The target was a bacterial CoA-binding domain-containing protein.

Target sequence: MKEYTLVMGASENVQRYSNMAVRKLLNYNHKVKAFGNREGEINSVAITKDLIPYTDIDTITLYLNPTNQKPFYDYILGLNPRRVIFNPGTENRELQGKLKNAGIEYEEACTLVLLSINKY

Starting nanobody, numbered sequentially along the chain: QVQLQESGGGLVQPGGSLRLSCAASGDVSSIIFMGWYRQSPGKQRELVATILRSGVTYHVYSVKGRFTISRENAKNAWYLQMNSLKPEDTGVYYCHAEDINLRDSWGQGTQVTVSS

Predicted starting complex, target first:
Amino acid sequence: MKEYTLVMGASENVQRYSNMAVRKLLNYNHKVKAFGNREGEINSVAITKDLIPYTDIDTITLYLNPTNQKPFYDYILGLNPRRVIFNPGTENRELQGKLKNAGIEYEEACTLVLLSINKY
Amino acid sequence: QVQLQESGGGLVQPGGSLRLSCAASGDVSSIIFMGWYRQSPGKQRELVATILRSGVTYHVYSVKGRFTISRENAKNAWYLQMNSLKPEDTGVYYCHAEDINLRDSWGQGTQVTVSS
């Protein structure tokens, strides 16, 4: 069963929206994995630099700009989530086209807002 | 603790305009979300618009193009300009803030009534 949210672009810096997203997802009882460019930890969720081949990701929420998304296209497609969320500043028509071709849903939305309005 | 005070509600005809204001006081330095929710009769409180500390804004689809959220950092204030008002916009509007520790603060609400 796919239950996890993968936060891509996670950071230990509490001022970053990706950090708030991990913490808010946990507060709303969502299961969270975190990927970023530096290893670390947010509220007991490890941030890994490794491209772990998870089998249980429901949602990928992106906190990477389009340039920084490019190395991860195959990884994102290979995780085969139900959906990918493009947070503000991460919108990427090239990746969206690949997601559409693979039958993976996507939306342009702020994860923090979706949680606040109970639409996550 | 953050205290929020709204102003600017009232009775207006369809097609009219109102400007809501929210002033924040107390521990305002940690506020990340500044926004407005509304509650229509018989419905749950719903987000109308929010502006993040980064300047990113969100407006719910039903108000997009008609309402505009803005903020004035020097005054710790944010505003909702409400144009082209419709009867379905009627409700109690609440000023809202969420801080970096995910704590919510709410105003007491101001009535907006759009009726002939």
């Amino acid at each position: 069963m796919k239950e996890y949210t993968l936060v891509m672009g996670a950071s230990e810096n509490v001022q970053r929206y990706s950090n708030m997203a991990v913490r808010k997802l946990l507060n709303y009882n969502h299961k969270v994995k975190a990927f970023g460019n530096r290893e670390g930890e947010i509220n007991s969720v490890a941030i890994t630099k490794d491209l772990i081949p998870y089998t249980d990701i429901d949602t990928i929420t992106l906190y990477l700009n389009p340039t920084n998304q490019k190395p991860f296209y195959d990884y994102i497609l290979g995780l085969n989530p139900r959906r990918v969320i493009f947070n503000p500043g991460t919108e990427n028509r090239e990746l969206q086209g690949k997601l559409k071709n693979a039958g993976i849903e996507y939306e342009e939305a702020c994860t923090l807002v979706l949680l606040s309005i109970n639409k996550y | 603790q953050v205290q929020l005070q709204e102003s600017g509600g009232g009775l207006v005809q369809p097609g009219g305009s109102l400007r809501l204001s929210c002033a924040a006081s107390g521990d305002v330095s940690s506020i990340i979300f500044m926004g407005w929710y509304r509650q229509s009769p018989g419905k749950q409180r719903e987000l109308v618009a929010t502006i993040l500390r980064s300047g990113v804004t969100y407006h719910v689809y039903s108000v997009k193009g008609r309402f505009t959220i803005s903020r004035e950092n020097a005054k710790n204030a944010w505003y909702l300009q409400m144009n082209s008002l419709k009867p379905e916009d009627t409700g109690v509007y609440y000023c809202h803030a969420e801080d970096i520790n995910l704590r919510d603060s709410w105003g007491q609400g101001t009535q907006v009534t759009v009726s002939s």

All structures and binding effects here were predicted by a model, and experiments might show otherwise.

We begin with R53→M in the binder's CDR2, where arginine hydrogen-bonded to the target's Q15. The mutation was predicted to be strongly deleterious. The nanobody could no longer be placed reliably, suggesting that this bond, which methionine cannot replace, helped anchor it.

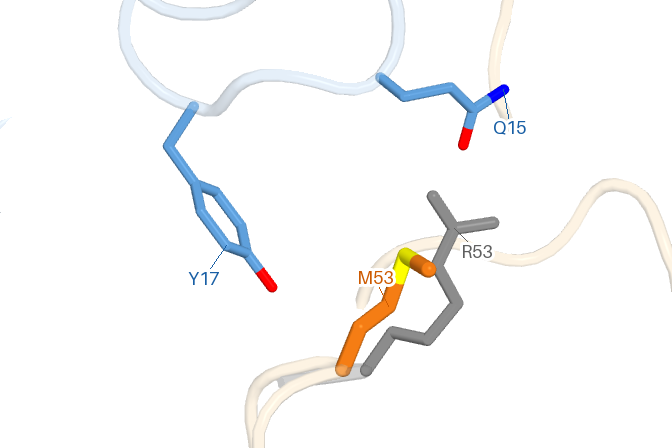
R53→M laid onto the earlier pose near Q15 and Y17, with the old side chain gray, the new one orange and target residues blue. Dashes in these pictures mark polar contacts in a single prediction; the discussion ignores those that don't recur across predictions.

The next design paired S54→F in CDR2 with L102→D in CDR3. S54 lay against target Y17 and made a backbone hydrogen bond with it, while L102 touched the target's helical M20, R23 and K24. Together they were computed to be highly unfavorable. No dependable binding mode emerged. Crowding at 54 or lost nonpolar contact at 102 could have been responsible.

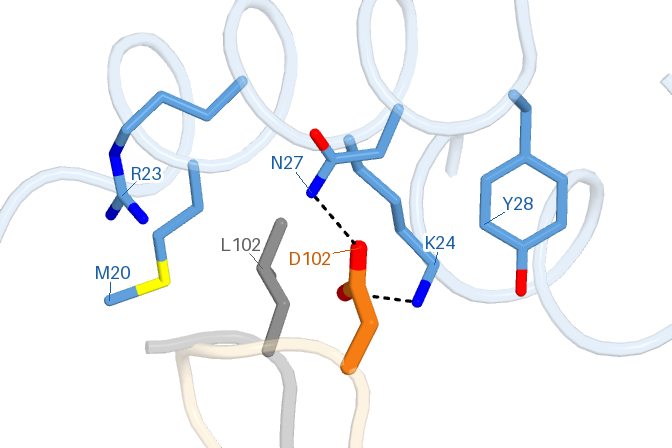
L102→D near target M20, R23 and K24.

In CDR1, S30→N replaced a serine that had no consistent contact with the target. This was predicted to be beneficial, and the design became the current lead. Asparagine only grazed target Q15, too little to explain the gain.

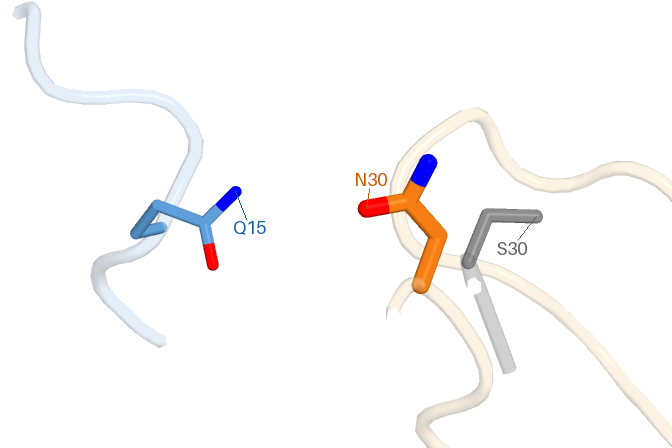
S30→N beside target Q15.

On that background, Y58→H altered a CDR2 tyrosine resting on the target's helical V113 and I117. The prediction was strongly deleterious. Histidine kept V113 but lost I117, so the smaller, more polar ring probably covered this hydrophobic patch less well.

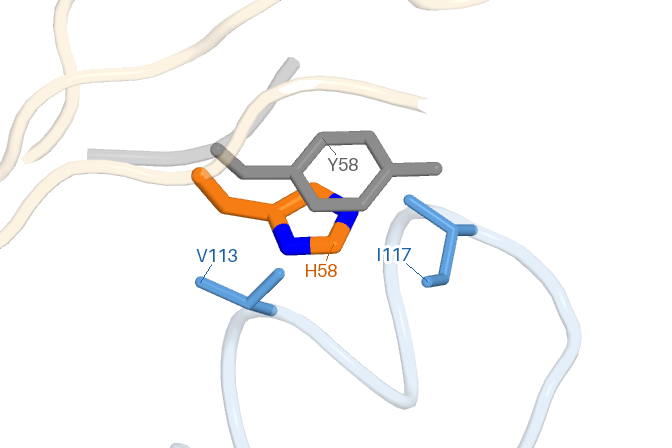
Y58→H with target V113 and I117.

F33→Y added a hydroxyl to a CDR1 ring that touched target M20 and L112. It was computed to be very unfavorable. Tyrosine traded those contacts for hydrogen bonds to target K24 and S116, while binder T50 gained V113 and binder L102 lost M20. The new bonds apparently did not repay the lost hydrophobic packing.

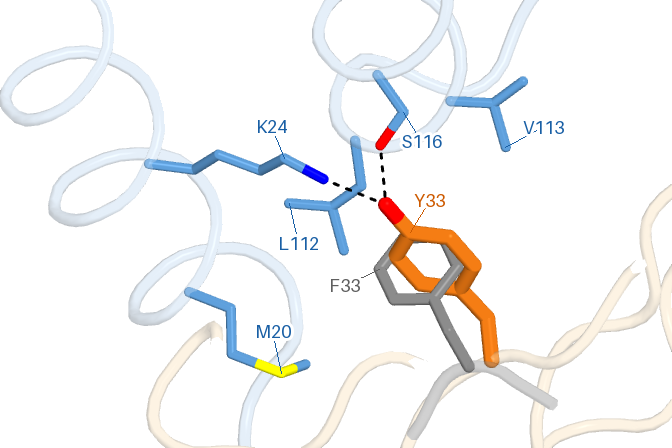
F33→Y among target M20, K24, L112 and S116.

F33→L put a branched aliphatic side chain in place of the same ring on M20 and L112. This was predicted to be deleterious. Leucine held only L112, and although binder I32 gained a backbone hydrogen bond to target Y17, binder S54 stopped packing there. Losing M20 may again have mattered.

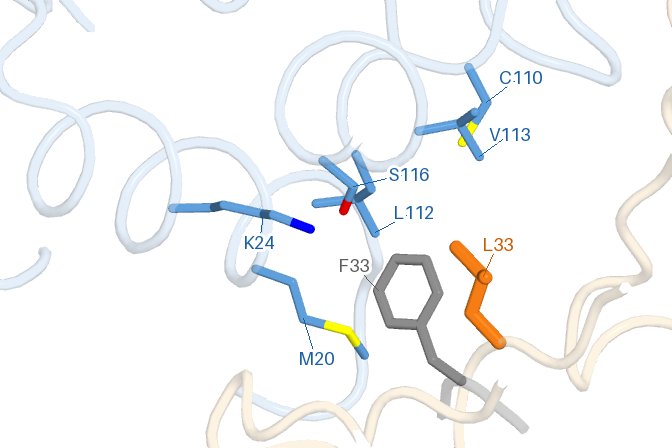
F33→L near target M20, L112 and V113.

Then came I32→Y in CDR1 with D99→N in CDR3. I32 sat against target Y17 and M20, and D99 just brushed M20. The pair was computed to be favorable and was carried forward. Y32 kept the isoleucine's contacts, reached target L112 and hydrogen-bonded to K24, whereas N99 made no lasting contact. Binder F33 moved from M20 and L112 to V113, and binder I100 from V14 to M20. Tyrosine looked the likelier contributor, though neither mutation was tried alone.

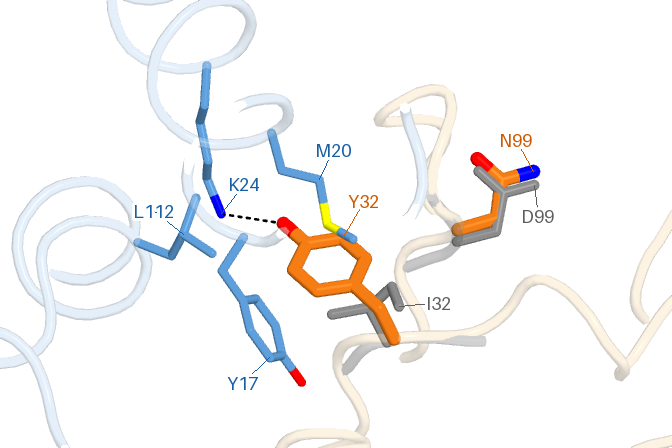
I32→Y and D99→N with target Y17, M20, K24 and L112.

Y32→L then removed the ring that spanned target Y17, M20 and L112, along with its bond to K24. Against the current lead, it was predicted to be strongly deleterious. Leucine touched only M20, the binder shifted, and its F33 lost target V113. Tyrosine's reach and hydroxyl seemed to help hold the arrangement together.

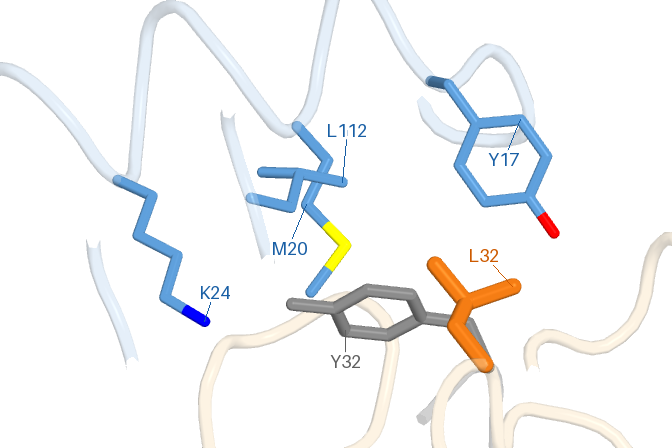
Y32→L facing target Y17, M20, K24 and L112.

Another design replaced the same tyrosine through Y32→T and added L102→F, where leucine lay on target R23 and K24. The computed effect was unfavorable. T32 retained only M20. F102 added M20 to its contacts, binder F33 regained L112, and binder I100 picked up V14 and Q15. This extra packing probably could not offset the missing tyrosine, although the two effects were not separated.

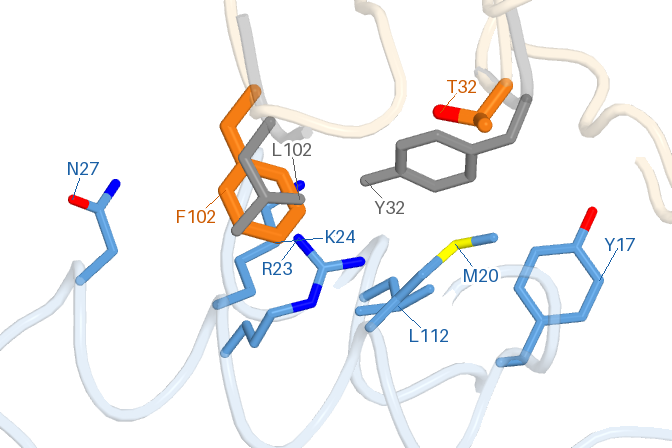
Y32→T and L102→F with target Y17, M20, R23, K24 and L112.

Back in CDR2, L52→Q made a polar residue of the leucine lying against target Y17. It was predicted to be deleterious. Glutamine merely skimmed Y17, C110 and V113, contacts rearranged around binder F33 and I100, and binder R53 lost hydrogen bonds to Q15 and Y17. Leucine may therefore have helped position its neighbor.

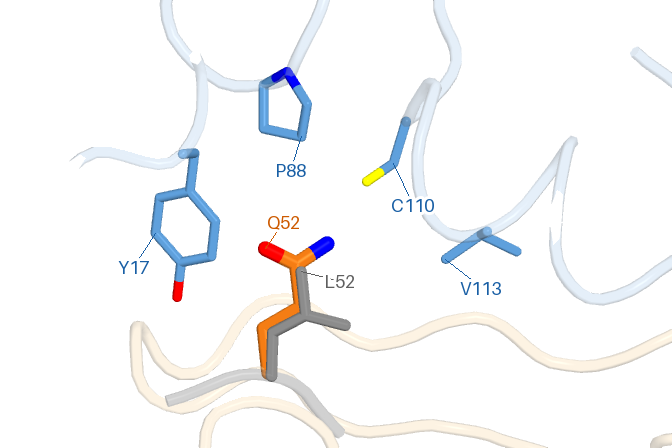
L52→Q near target Y17, C110 and V113.

S54→D introduced a charge where serine had packing and a backbone hydrogen bond with target Y17. The mutation was predicted to be beneficial and joined the current lead. Aspartate preserved both interactions and added a hydrogen bond to Y17, a plausible source of the gain, since a carboxylate is a good acceptor.

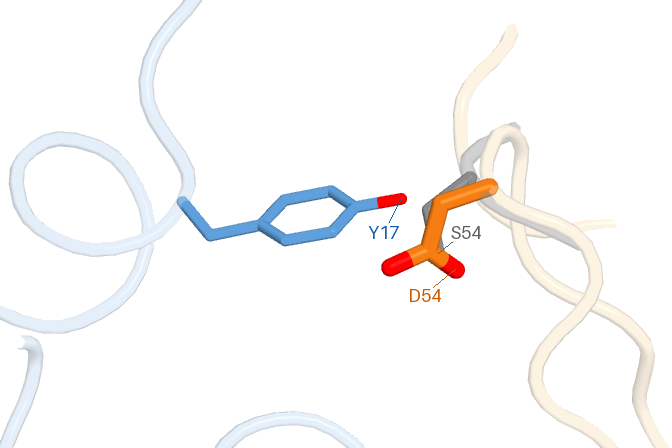
S54→D beside target Y17.

Y32→F deleted only the hydroxyl from the tyrosine that touched target Y17, M20 and L112 and bonded to K24. This was computed to be unfavorable. Phenylalanine kept Y17 and M20 and reached Q15, but lost K24 and L112. Binder F33 exchanged V113 and S116 for L112, and binder I100 left M20. The hydroxyl likely both supplied a bond and oriented the ring.

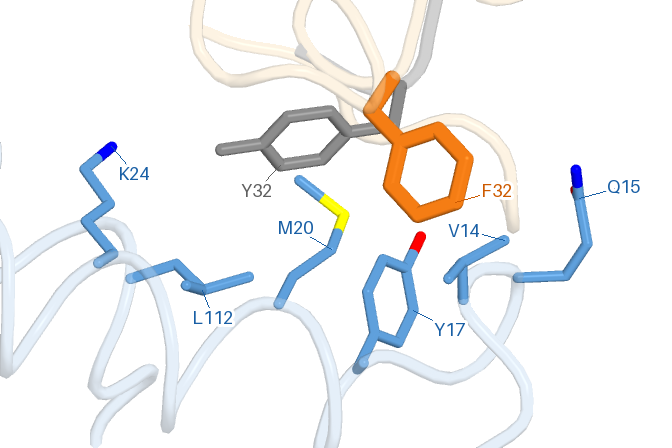
Y32→F among target Q15, Y17, M20, K24 and L112.

Next door, F33→Q replaced a ring that by now rested on target V113 and S116. The prediction was neutral, and the current lead stayed. Glutamine made only glancing contact with K24, L112, V113 and S116, while binder T50 gained V113. With Y32 covering M20 and L112, a ring at 33 perhaps mattered less than before.

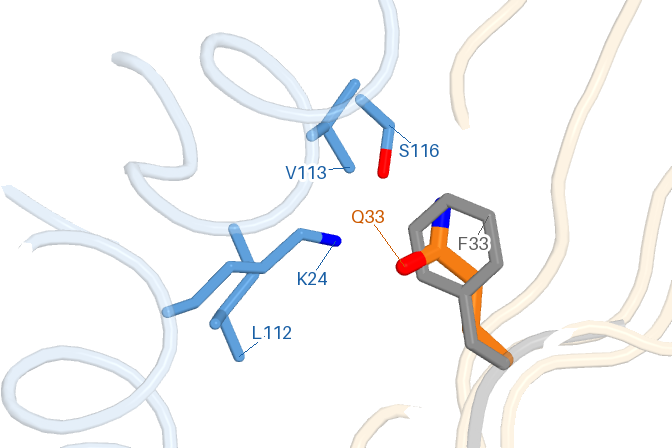
F33→Q near target K24, L112, V113 and S116.

L52→F enlarged the CDR2 leucine on target Y17. It was computed to be highly unfavorable. Phenylalanine kept Y17 and added C110, L112 and V113, so the contacts alone did not explain the result. The rigid ring may have been too bulky for the space.

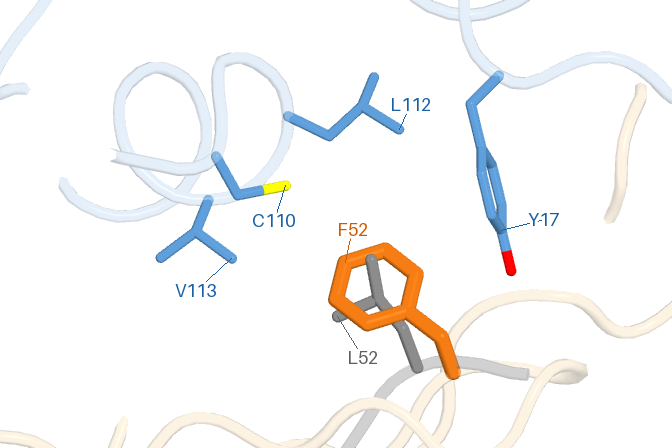
L52→F with target Y17, C110, L112 and V113.

R53→V shortened the arginine that hydrogen-bonded to target Q15, including its backbone, and made a backbone bond with Y17. A strongly deleterious effect was predicted. Valine simply lay against Y17, without those bonds. As with methionine, a nonpolar side chain seemed unable to stand in for arginine's long hydrogen-bond donor.

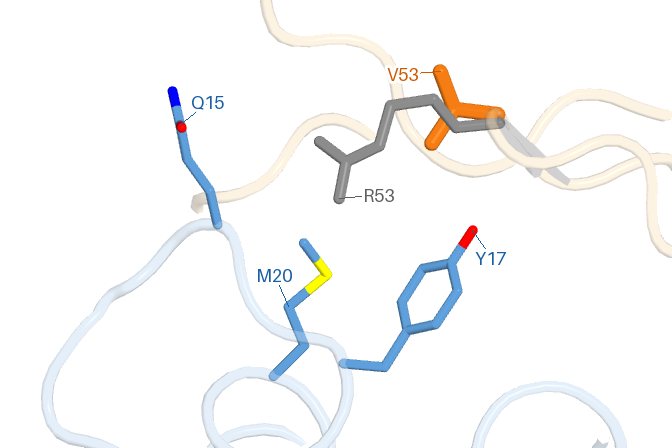
R53→V near target Q15, Y17 and M20.

F33→M came together with N101→F in CDR3. F33 contacted target V113 and S116, while N101 scarcely reached R23. The combination was computed to be favorable and became the current lead. Methionine settled on L112 and V113, binder T50 gained V113, and F101 remained at the fringe of R23. A flexible hydrophobic chain may have fitted well beside Y32, but either mutation could have supplied the gain.

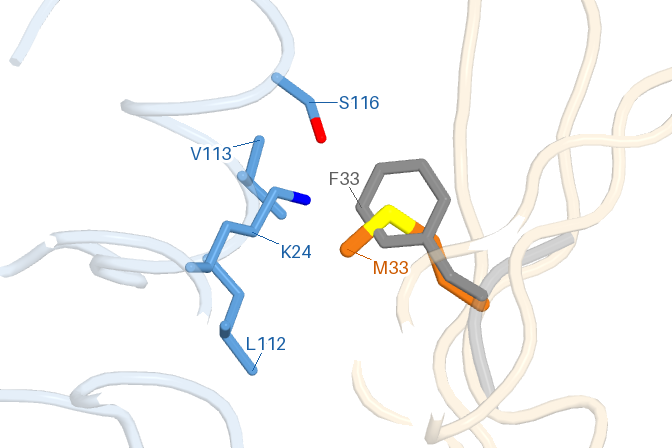
F33→M among target K24, L112, V113 and S116.

V56→I and F101→M changed a CDR2 valine on the target's loop residue P88 and the phenylalanine just brushing R23. They were predicted to be neutral and were not kept. Both new residues repeated the old contacts, suggesting some tolerance for hydrophobic swaps.

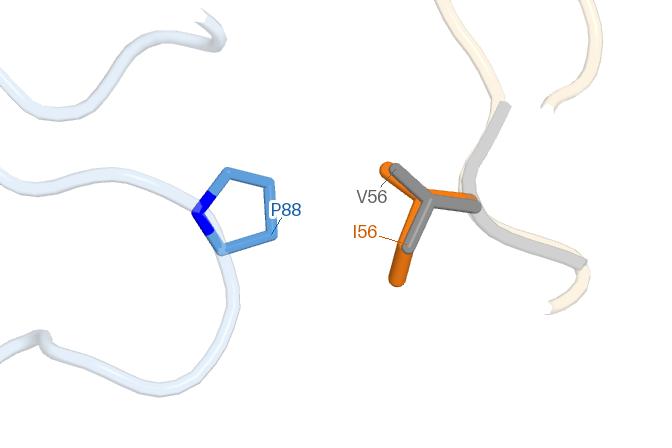
V56→I beside target P88.

N30→D placed a charge where the CDR1 asparagine lightly touched target Q15. The computed effect was neutral, so asparagine stayed. Aspartate's contact was equally faint, and its charge apparently counted for little there.

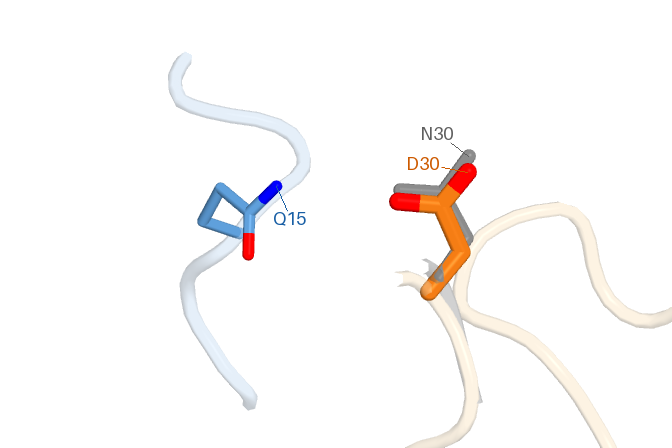
N30→D beside target Q15.

The best design overall thus carried S30→N, I32→Y, F33→M, S54→D, D99→N and N101→F. It was computed to be far more favorable than the start, with a confidently modelled interface.

Final sequence: QVQLQESGGGLVQPGGSLRLSCAASGDVSNIYMMGWYRQSPGKQRELVATILRDGVTYHVYSVKGRFTISRENAKNAWYLQMNSLKPEDTGVYYCHAENIFLRDSWGQGTQVTVSS

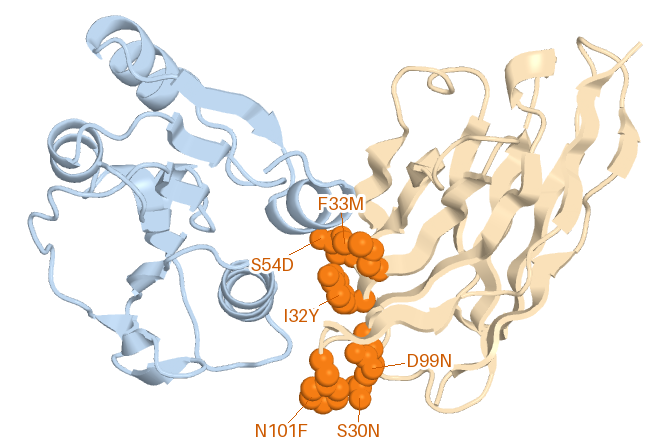
The final complex, with the target pale blue, the binder pale orange and side chains that differ from the start as orange spheres.

So what did this target want from a binder? The predictions favored tyrosine at binder position 32, with its ring across target Y17, M20 and L112 and its hydroxyl bonded to K24. In CDR2, they favored leucine at 52 against Y17, arginine at 53 bonding to Q15, aspartate at 54 bonding to Y17, and tyrosine at 58 covering V113 and I117. Once Y32 was present, position 33 accepted flexible side chains, with methionine in the best design. At the edge, position 30 did better with asparagine than serine, and aspartate served about equally.

In CDR3, the best design kept E98 in a salt bridge with target K24, though that residue was never varied, and hydrophobic I100 and L102 along M20, R23 and K24. The predictions argued against nonpolar replacements at 53, glutamine or phenylalanine at 52, histidine at 58, and losing the ring or hydroxyl at 32. They also disfavored tyrosine or leucine at 33, at least beside I32. Added contacts alone did not reliably improve predicted binding, particularly when they displaced existing ones.